Q: A tyrosine on one strand of the target, a bacterial DUF2958 domain-containing protein, offers both its ring and its backbone to a 68-residue minibinder.

The target is: MKLVTKALEKLFAKYPTYSQDGKMYDAVVIAKFFMPWSNFTWYVTEACKLANGDYEFFGYVDGLEGEFGYFTLSELQSLRGRYGLRVERDMYFDCGKTTLAKVLNKNKVAC

The starting binder is: MSDAEYRVRRALSKAMRDIRIKVKASGGAMSNDDIRREIEQAIRDLIREFPDYRPFLRQAERRAIAAL

Predicted structure:
Amino acid sequence: MKLVTKALEKLFAKYPTYSQDGKMYDAVVIAKFFMPWSNFTWYVTEACKLANGDYEFFGYVDGLEGEFGYFTLSELQSLRGRYGLRVERDMYFDCGKTTLAKVLNKNKVAC
Amino acid sequence: MSDAEYRVRRALSKAMRDIRIKVKASGGAMSNDDIRREIEQAIRDLIREFPDYRPFLRQAERRAIAAL
């Protein structure tokens, strides 16, 4: 249930806010969070630790139409599904090893 | 999406997120009028930075104020 581990914090420090500005879909994805009760997924590409211990993330929110935007760790932690479901970290995602383009187009054939 | 459109949308998202963070940190001390003034100031600053996107930014301003 812990969304941000010590290992992730070390990776996040390498990708501060604006560090991948302008890369758009070529940006490296450093974390993946998802709603287990829906198709909403947050792909983090940049992170900044806030003074109160929260995080401000920039990335791509894939749910209805997919869009780039800012969101916070506390915002993700506040979301609740039925039966006590919470936002989860994808523990099988290889953080820092792939781009947003590859993640979003992984099952598409390029023409 | 063009690089320019990406940049203005990113800046707008940050400005709106920063306002939401400020409102939450206030613990209920910010009135809707206070929040409206923050939105209006952020949009003025964005228009100064992205003058070609003034109509887009004014529309975003109207939507944000209407949601109060």

How do they meet?

A: Every structure and outcome here is computed, not measured. The tyrosine is target Y70, contacted by R10, S13, K14 and R17 on the binder's first helix. Binder Y6 rests on a hydrophobic patch, target M24, F58 and F68, while target D21, E46, E56 and E75 supply salt bridges.

Q: With that binder as the baseline, what do the mutations R10F and K14M do?

A: Predicted affinity is far lower. Binder R10 pairs with target D21 and E46 and hydrogen-bonds to target Y70, while binder K14 pairs with target E56. Neutral replacements cannot form those salt bridges, which may be why the candidate has no reliable placement.

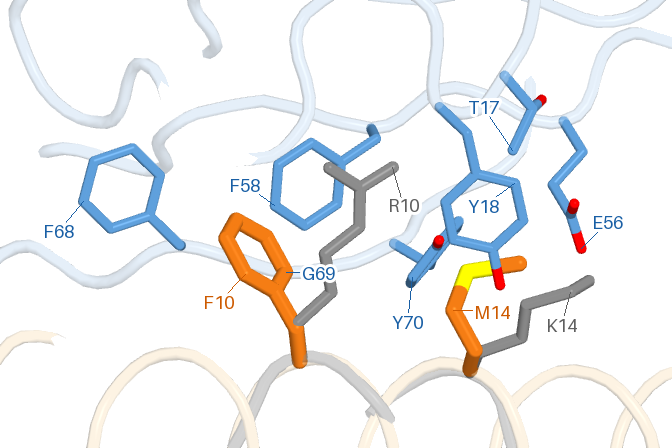
R10F and K14M are overlaid on the baseline pose near target Y18, E56 and Y70, with old side chains gray, new ones orange and target residues blue. The close-ups each come from a single predicted structure, whose polar contacts are dashed; a bond that most other predictions lack is treated as absent in the text.

Q: What about R10K alone?

A: It comes out far behind in the prediction, without a dependable binding mode. Lysine keeps the charge, so the site probably needs arginine's longer reach and broad guanidinium group, which can engage several partners at once.

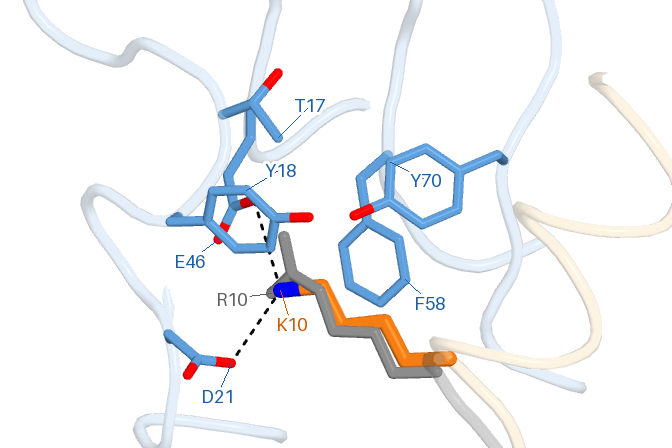
R10K is shown with target D21, E46 and Y70.

Q: And R10M with S13T and K14I?

A: The modelled interface deteriorates sharply, leaving the binder's position uncertain. Losing the salt bridges of binder R10 and K14 is a likely cause. Binder S13 hydrogen-bonds to the target's Y70 backbone, but threonine's effect there cannot be separated out.

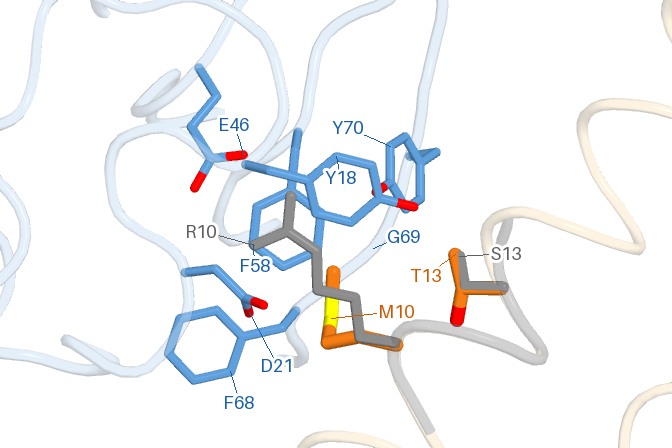
R10M and S13T are superimposed on the baseline pose beside target D21, E46 and Y70.

Q: How does Y6L fare?

A: It is predicted to destabilize the complex greatly, and no convincing arrangement emerges. Leucine is hydrophobic too, but presumably cannot cover target M24, F58 and F68 as the broad aromatic ring does.

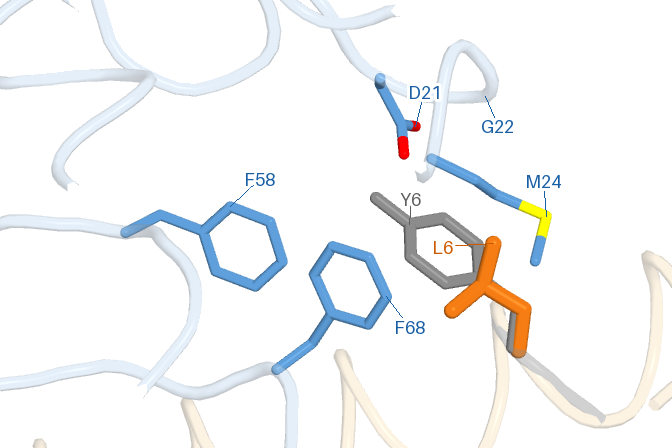
Y6L is laid onto the baseline pose by target M24, F58 and F68.

Q: Suppose the mutations are Y6N, D18Q and I21M?

A: Predicted affinity is much lower, with no trustworthy docking. D18Q removes a negative charge near target E56, which binder I21 only grazes. Small, polar asparagine seems a poor match for the hydrophobic patch, though its share of the loss is unknown.

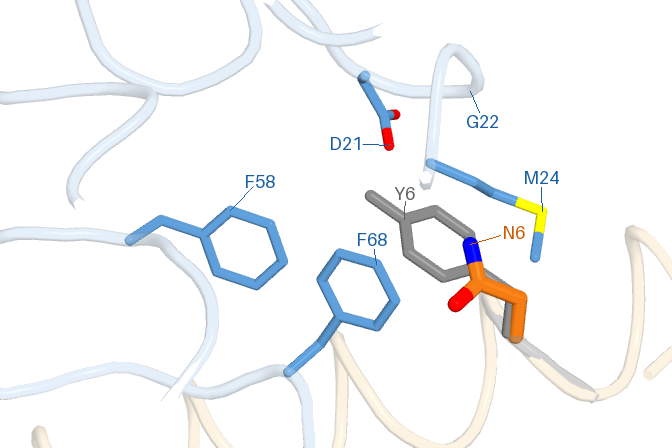
Y6N is overlaid on the baseline pose near target M24, F58 and F68.

Q: What happens with D3V, V8A and E49R?

A: This candidate comes out ahead in the prediction and becomes the baseline. Binder position 3 only brushes target M24 before and after, and positions 8 and 49 make no lasting contact with the target. The contacts do not explain the gain.

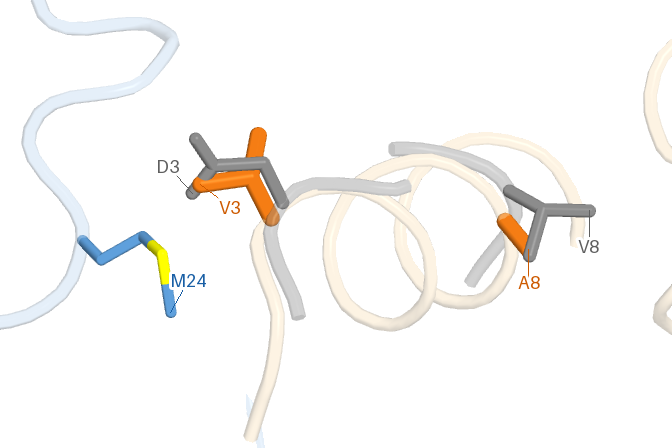
D3V and V8A appear with target M24.

Q: From there, what do V3I and Q59R give?

A: The modelled interface improves, and both mutations carry forward. Where valine hardly reaches target M24, isoleucine settles against target G22 and M24, plausibly thanks to its extra carbon. Binder position 59, on the third helix, has no persistent target contact, but may still contribute.

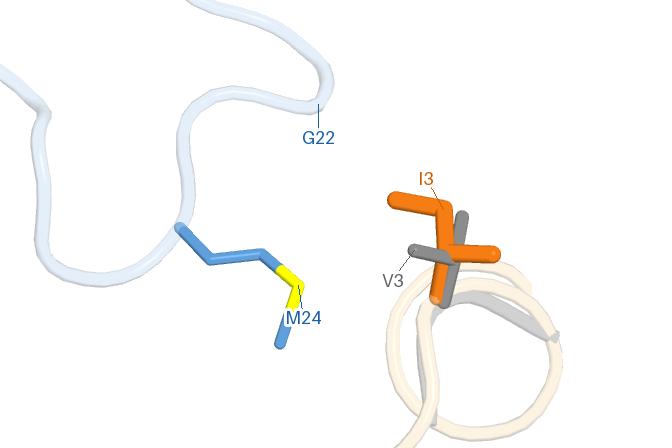
V3I is shown beside target G22 and M24.

Q: What is the effect of R17L?

A: Predicted affinity is far higher, making this the baseline. Arginine lies against target Y70 and T72 and forms a salt bridge with target E75. Leucine gives up that bridge and nestles among target E56, Y70 and T72.

Elsewhere, binder S13 gains packing against target G69, binder R20 a hydrogen bond to the target's Y70 backbone, and binder K24 one to target S74. A compact hydrophobic side chain may let the helix seat more closely.

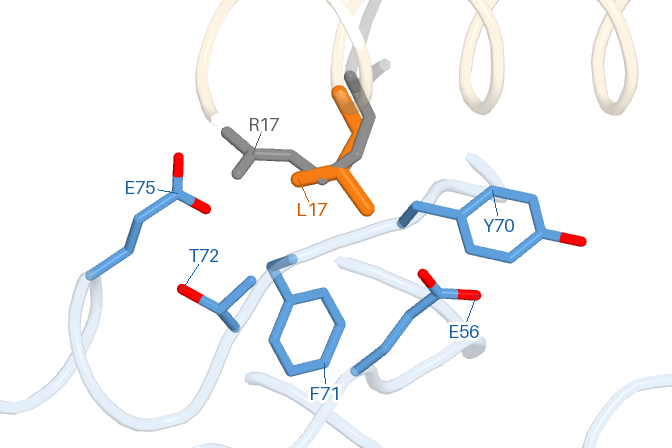
R17L is shown among target E56, Y70, T72 and E75.

Q: How about S2M with S13Y?

A: The pair comes out behind in the prediction. Methionine loses serine's faint touch on target M24. Tyrosine spreads over target E67 through Y70 and hydrogen-bonds to target E67, but the bond to the target's Y70 backbone disappears. The added packing may not repay that loss.

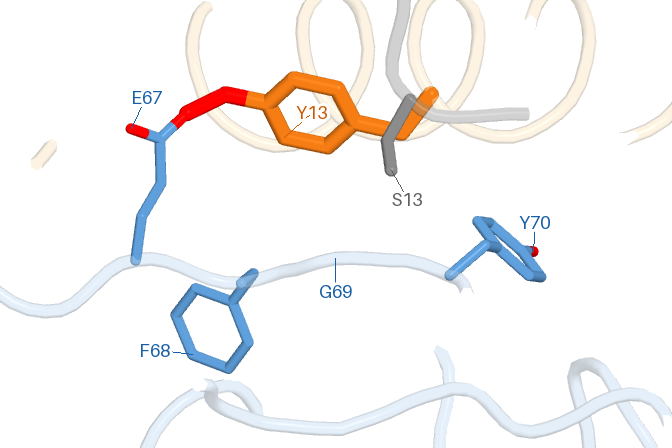
S13Y appears alongside target E67, F68, G69 and Y70.

Q: And I3V with A8V?

A: Predicted affinity is about the same, so the baseline stays. Valine at binder position 3 loosens the contact with target M24, and position 8 still has no steady partner on the target. Isoleucine's extra packing therefore seems to matter little in this setting.

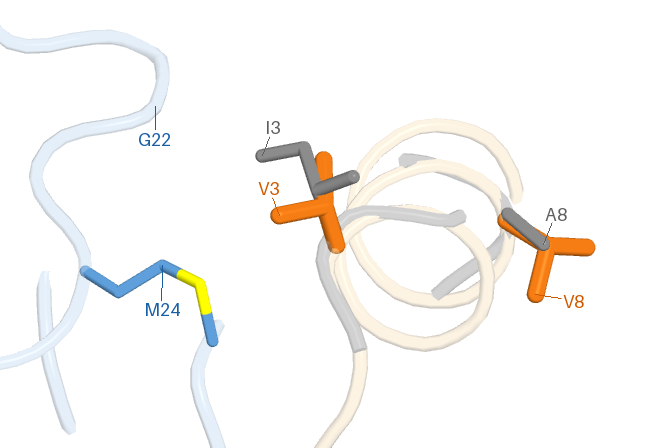
I3V and A8V are drawn with target G22 and M24.

Q: What follows from Y6F and L17K?

A: The modelled interface deteriorates greatly. Phenylalanine keeps tyrosine's partners, but lysine trades leucine's packing for a salt bridge with target E75. The binder shifts, and its R10, S13 and R20 each lose a contact. L17K is the likelier cause, since arginine there also trails leucine.

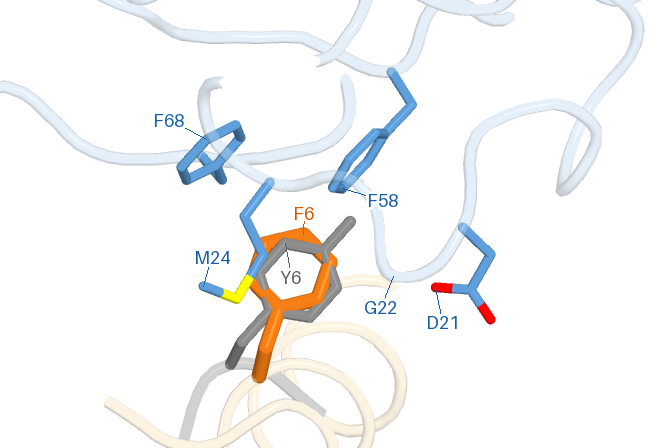
Y6F is shown against target M24, F58 and F68.

Q: Where do R7L and R20K leave things?

A: They are predicted to destabilize the complex severely, and its geometry becomes uncertain. Leucine cannot keep binder R7's salt bridge with target D21. Lysine may struggle to match binder R20, which engages both target E75 and the target's Y70 backbone. Either could be responsible.

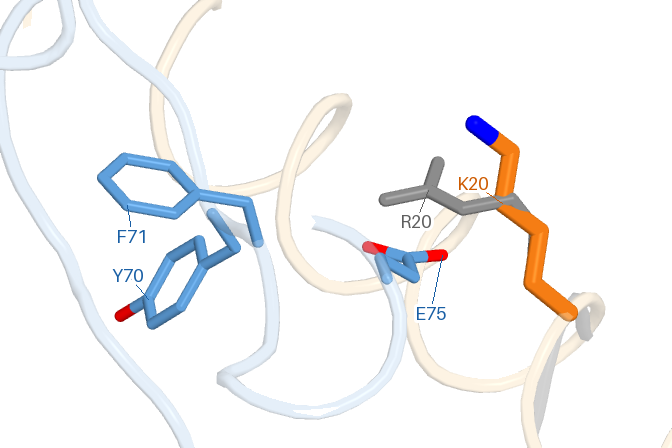
R20K is superimposed on the baseline pose near target Y70, F71 and E75.

Q: What if L17R accompanies R20H?

A: That candidate falls far behind in the prediction and cannot be placed reliably. It undoes the favorable leucine, while histidine, shorter and mostly neutral, is unlikely to reproduce binder R20's salt bridge.

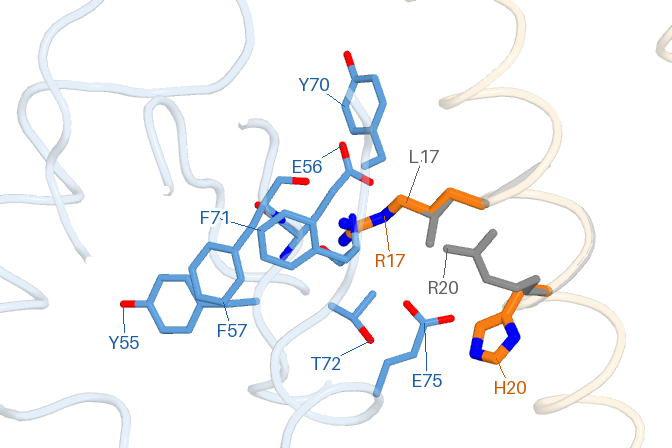
L17R and R20H are laid onto the baseline pose by target E56, Y70, T72 and E75.

Q: And R10M with K24R?

A: Predicted affinity is far lower, with no credible binding mode. Methionine might imitate binder R10's packing against target Y18 and F58, but not its polar bonds. That fits the other replacements at this position, although K24R could also disturb the hydrogen bond to target S74.

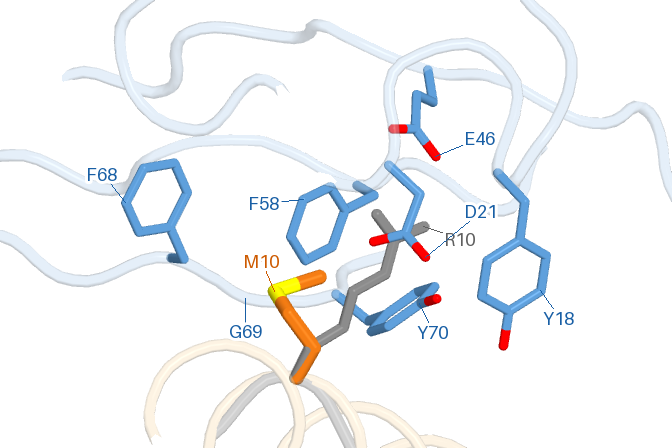
R10M is overlaid on the baseline pose among target Y18, D21, E46 and F58.

Q: How do Y6L, L17V and I21V do together?

A: They come out behind in the prediction. Binder L6 keeps target M24 and F68 but misses target F58, and binder V17 retains only target Y70. Binder position 21 still just skims target T72. Binder K14 gains packing against target E56, while binder R10 loses its packing against target D21. The smaller side chains probably leave the surface underfilled.

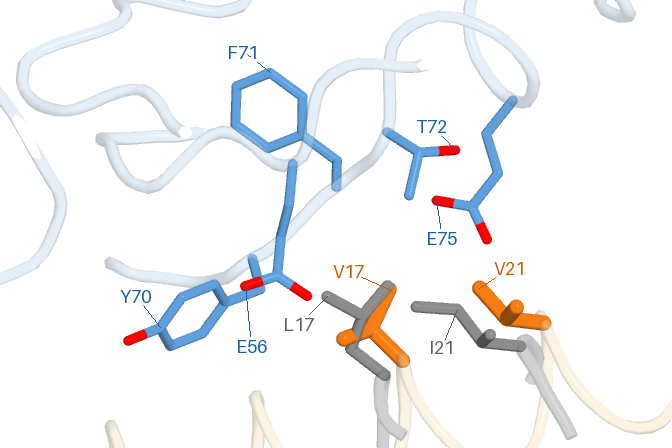
L17V and I21V are shown near target E56, Y70 and T72.

Q: What comes of I3N, S13N and K24T?

A: The modelled interface deteriorates markedly. Binder N3 scarcely reaches target M24, binder N13 bonds to the target backbone at F68 instead of Y70, and binder T24 loses the bond to target S74. Binder M1 and R10 also shed packing, though binder I21 gains some against target T72. Several losses along the helix may add up.

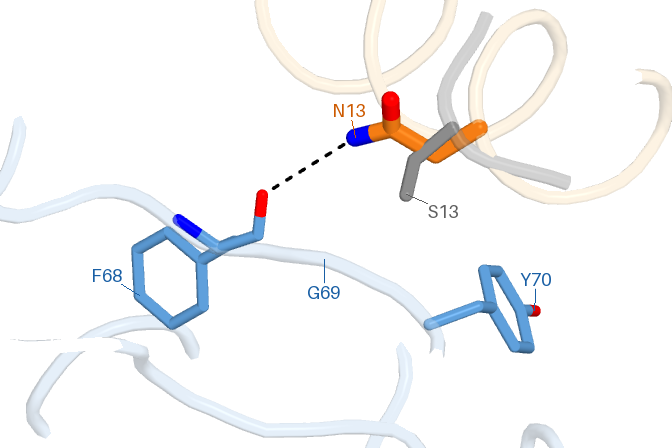
S13N appears beside target F68, G69 and Y70.

Q: What about R7V, R20V and I21V?

A: Predicted affinity is much lower. None of the valines holds a target contact, so the bridges to target D21 and E75 made by binder R7 and R20 vanish, along with R20's backbone bond. Binder S13 also loses its packing against target G69. Valine seems too short and nonpolar to replace these arginines.

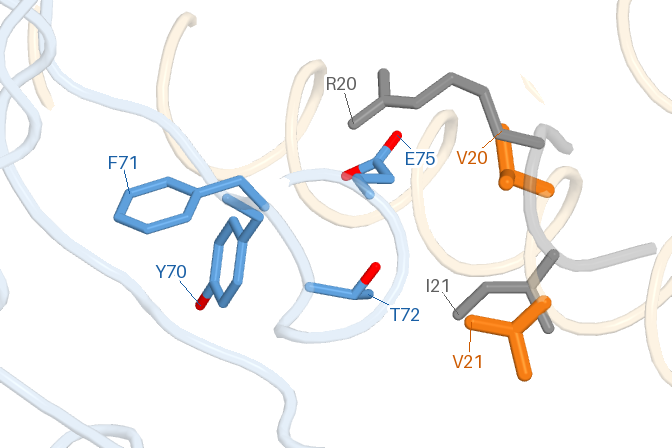
R20V and I21V are drawn with target Y70, T72 and E75.

Q: How does I21L compare?

A: It is level in the prediction, and the baseline stays. Isoleucine grazes target T72, and leucine grazes target E56 and T72, suggesting a peripheral position where either shape serves.

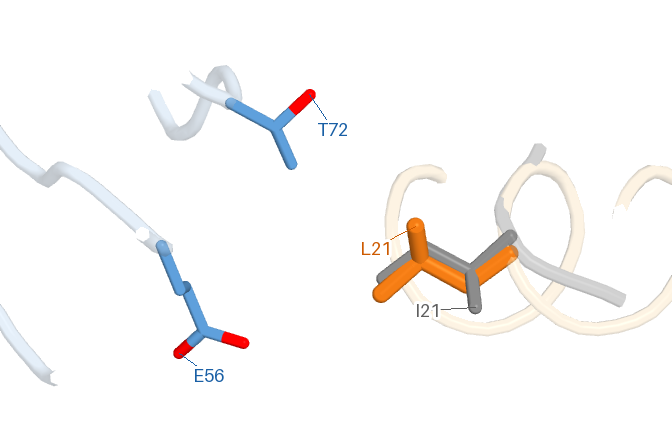
I21L is shown with target E56 and T72.

Q: And S2M alone?

A: Predicted affinity is essentially unchanged, and the mutation is not kept. Either side chain in this binder loop only brushes target M24. That points to S13Y as the likely source of the loss when the two are paired.

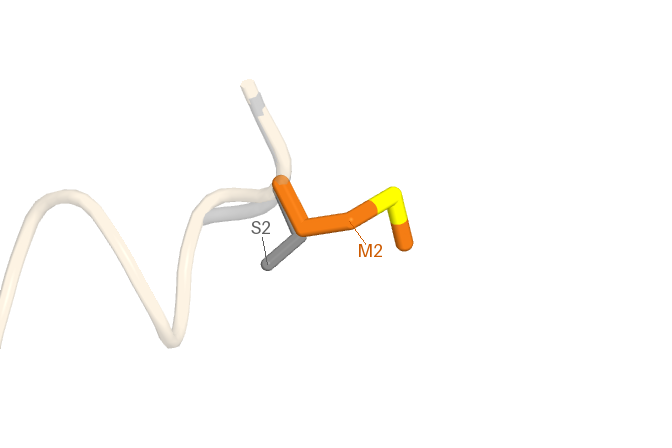
S2M is shown with no target residue near enough to draw.

Q: Which design is best overall?

A: The one carrying D3I, V8A, R17L, E49R and Q59R. Its predicted affinity is far higher than the starting binder's, and its interface is modelled with confidence.

Its sequence is: MSIAEYRARRALSKAMLDIRIKVKASGGAMSNDDIRREIEQAIRDLIRRFPDYRPFLRRAERRAIAAL

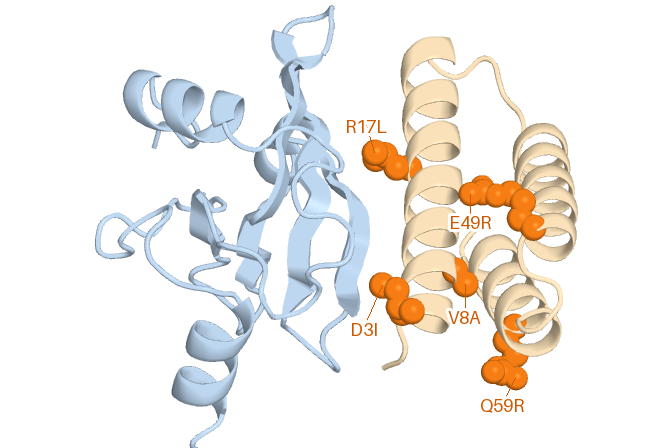
The whole final complex has the target in pale blue, the binder in pale orange and side chains that differ from the start as orange spheres.

Q: What does this target want from a binder?

A: The predictions favor a helix that covers the target's hydrophobic surface and meets its acidic residues with positive charges. Binder position 10 calls for arginine, bridging target D21 and E46. Position 6 suits an aromatic ring against target M24, F58 and F68, and position 17 suits leucine against target E56, Y70 and T72. At position 13, serine keeps the bond to the target's Y70 backbone.

Binder R7, K14, R20 and K24 look worth keeping, though that evidence comes from combined mutations. Binder positions 2 and 21 tolerate the single swaps tried. The predictions argue against replacing binder R10, even with lysine, shrinking position 6, enlarging position 13, or giving up leucine's packing at position 17 for a salt bridge.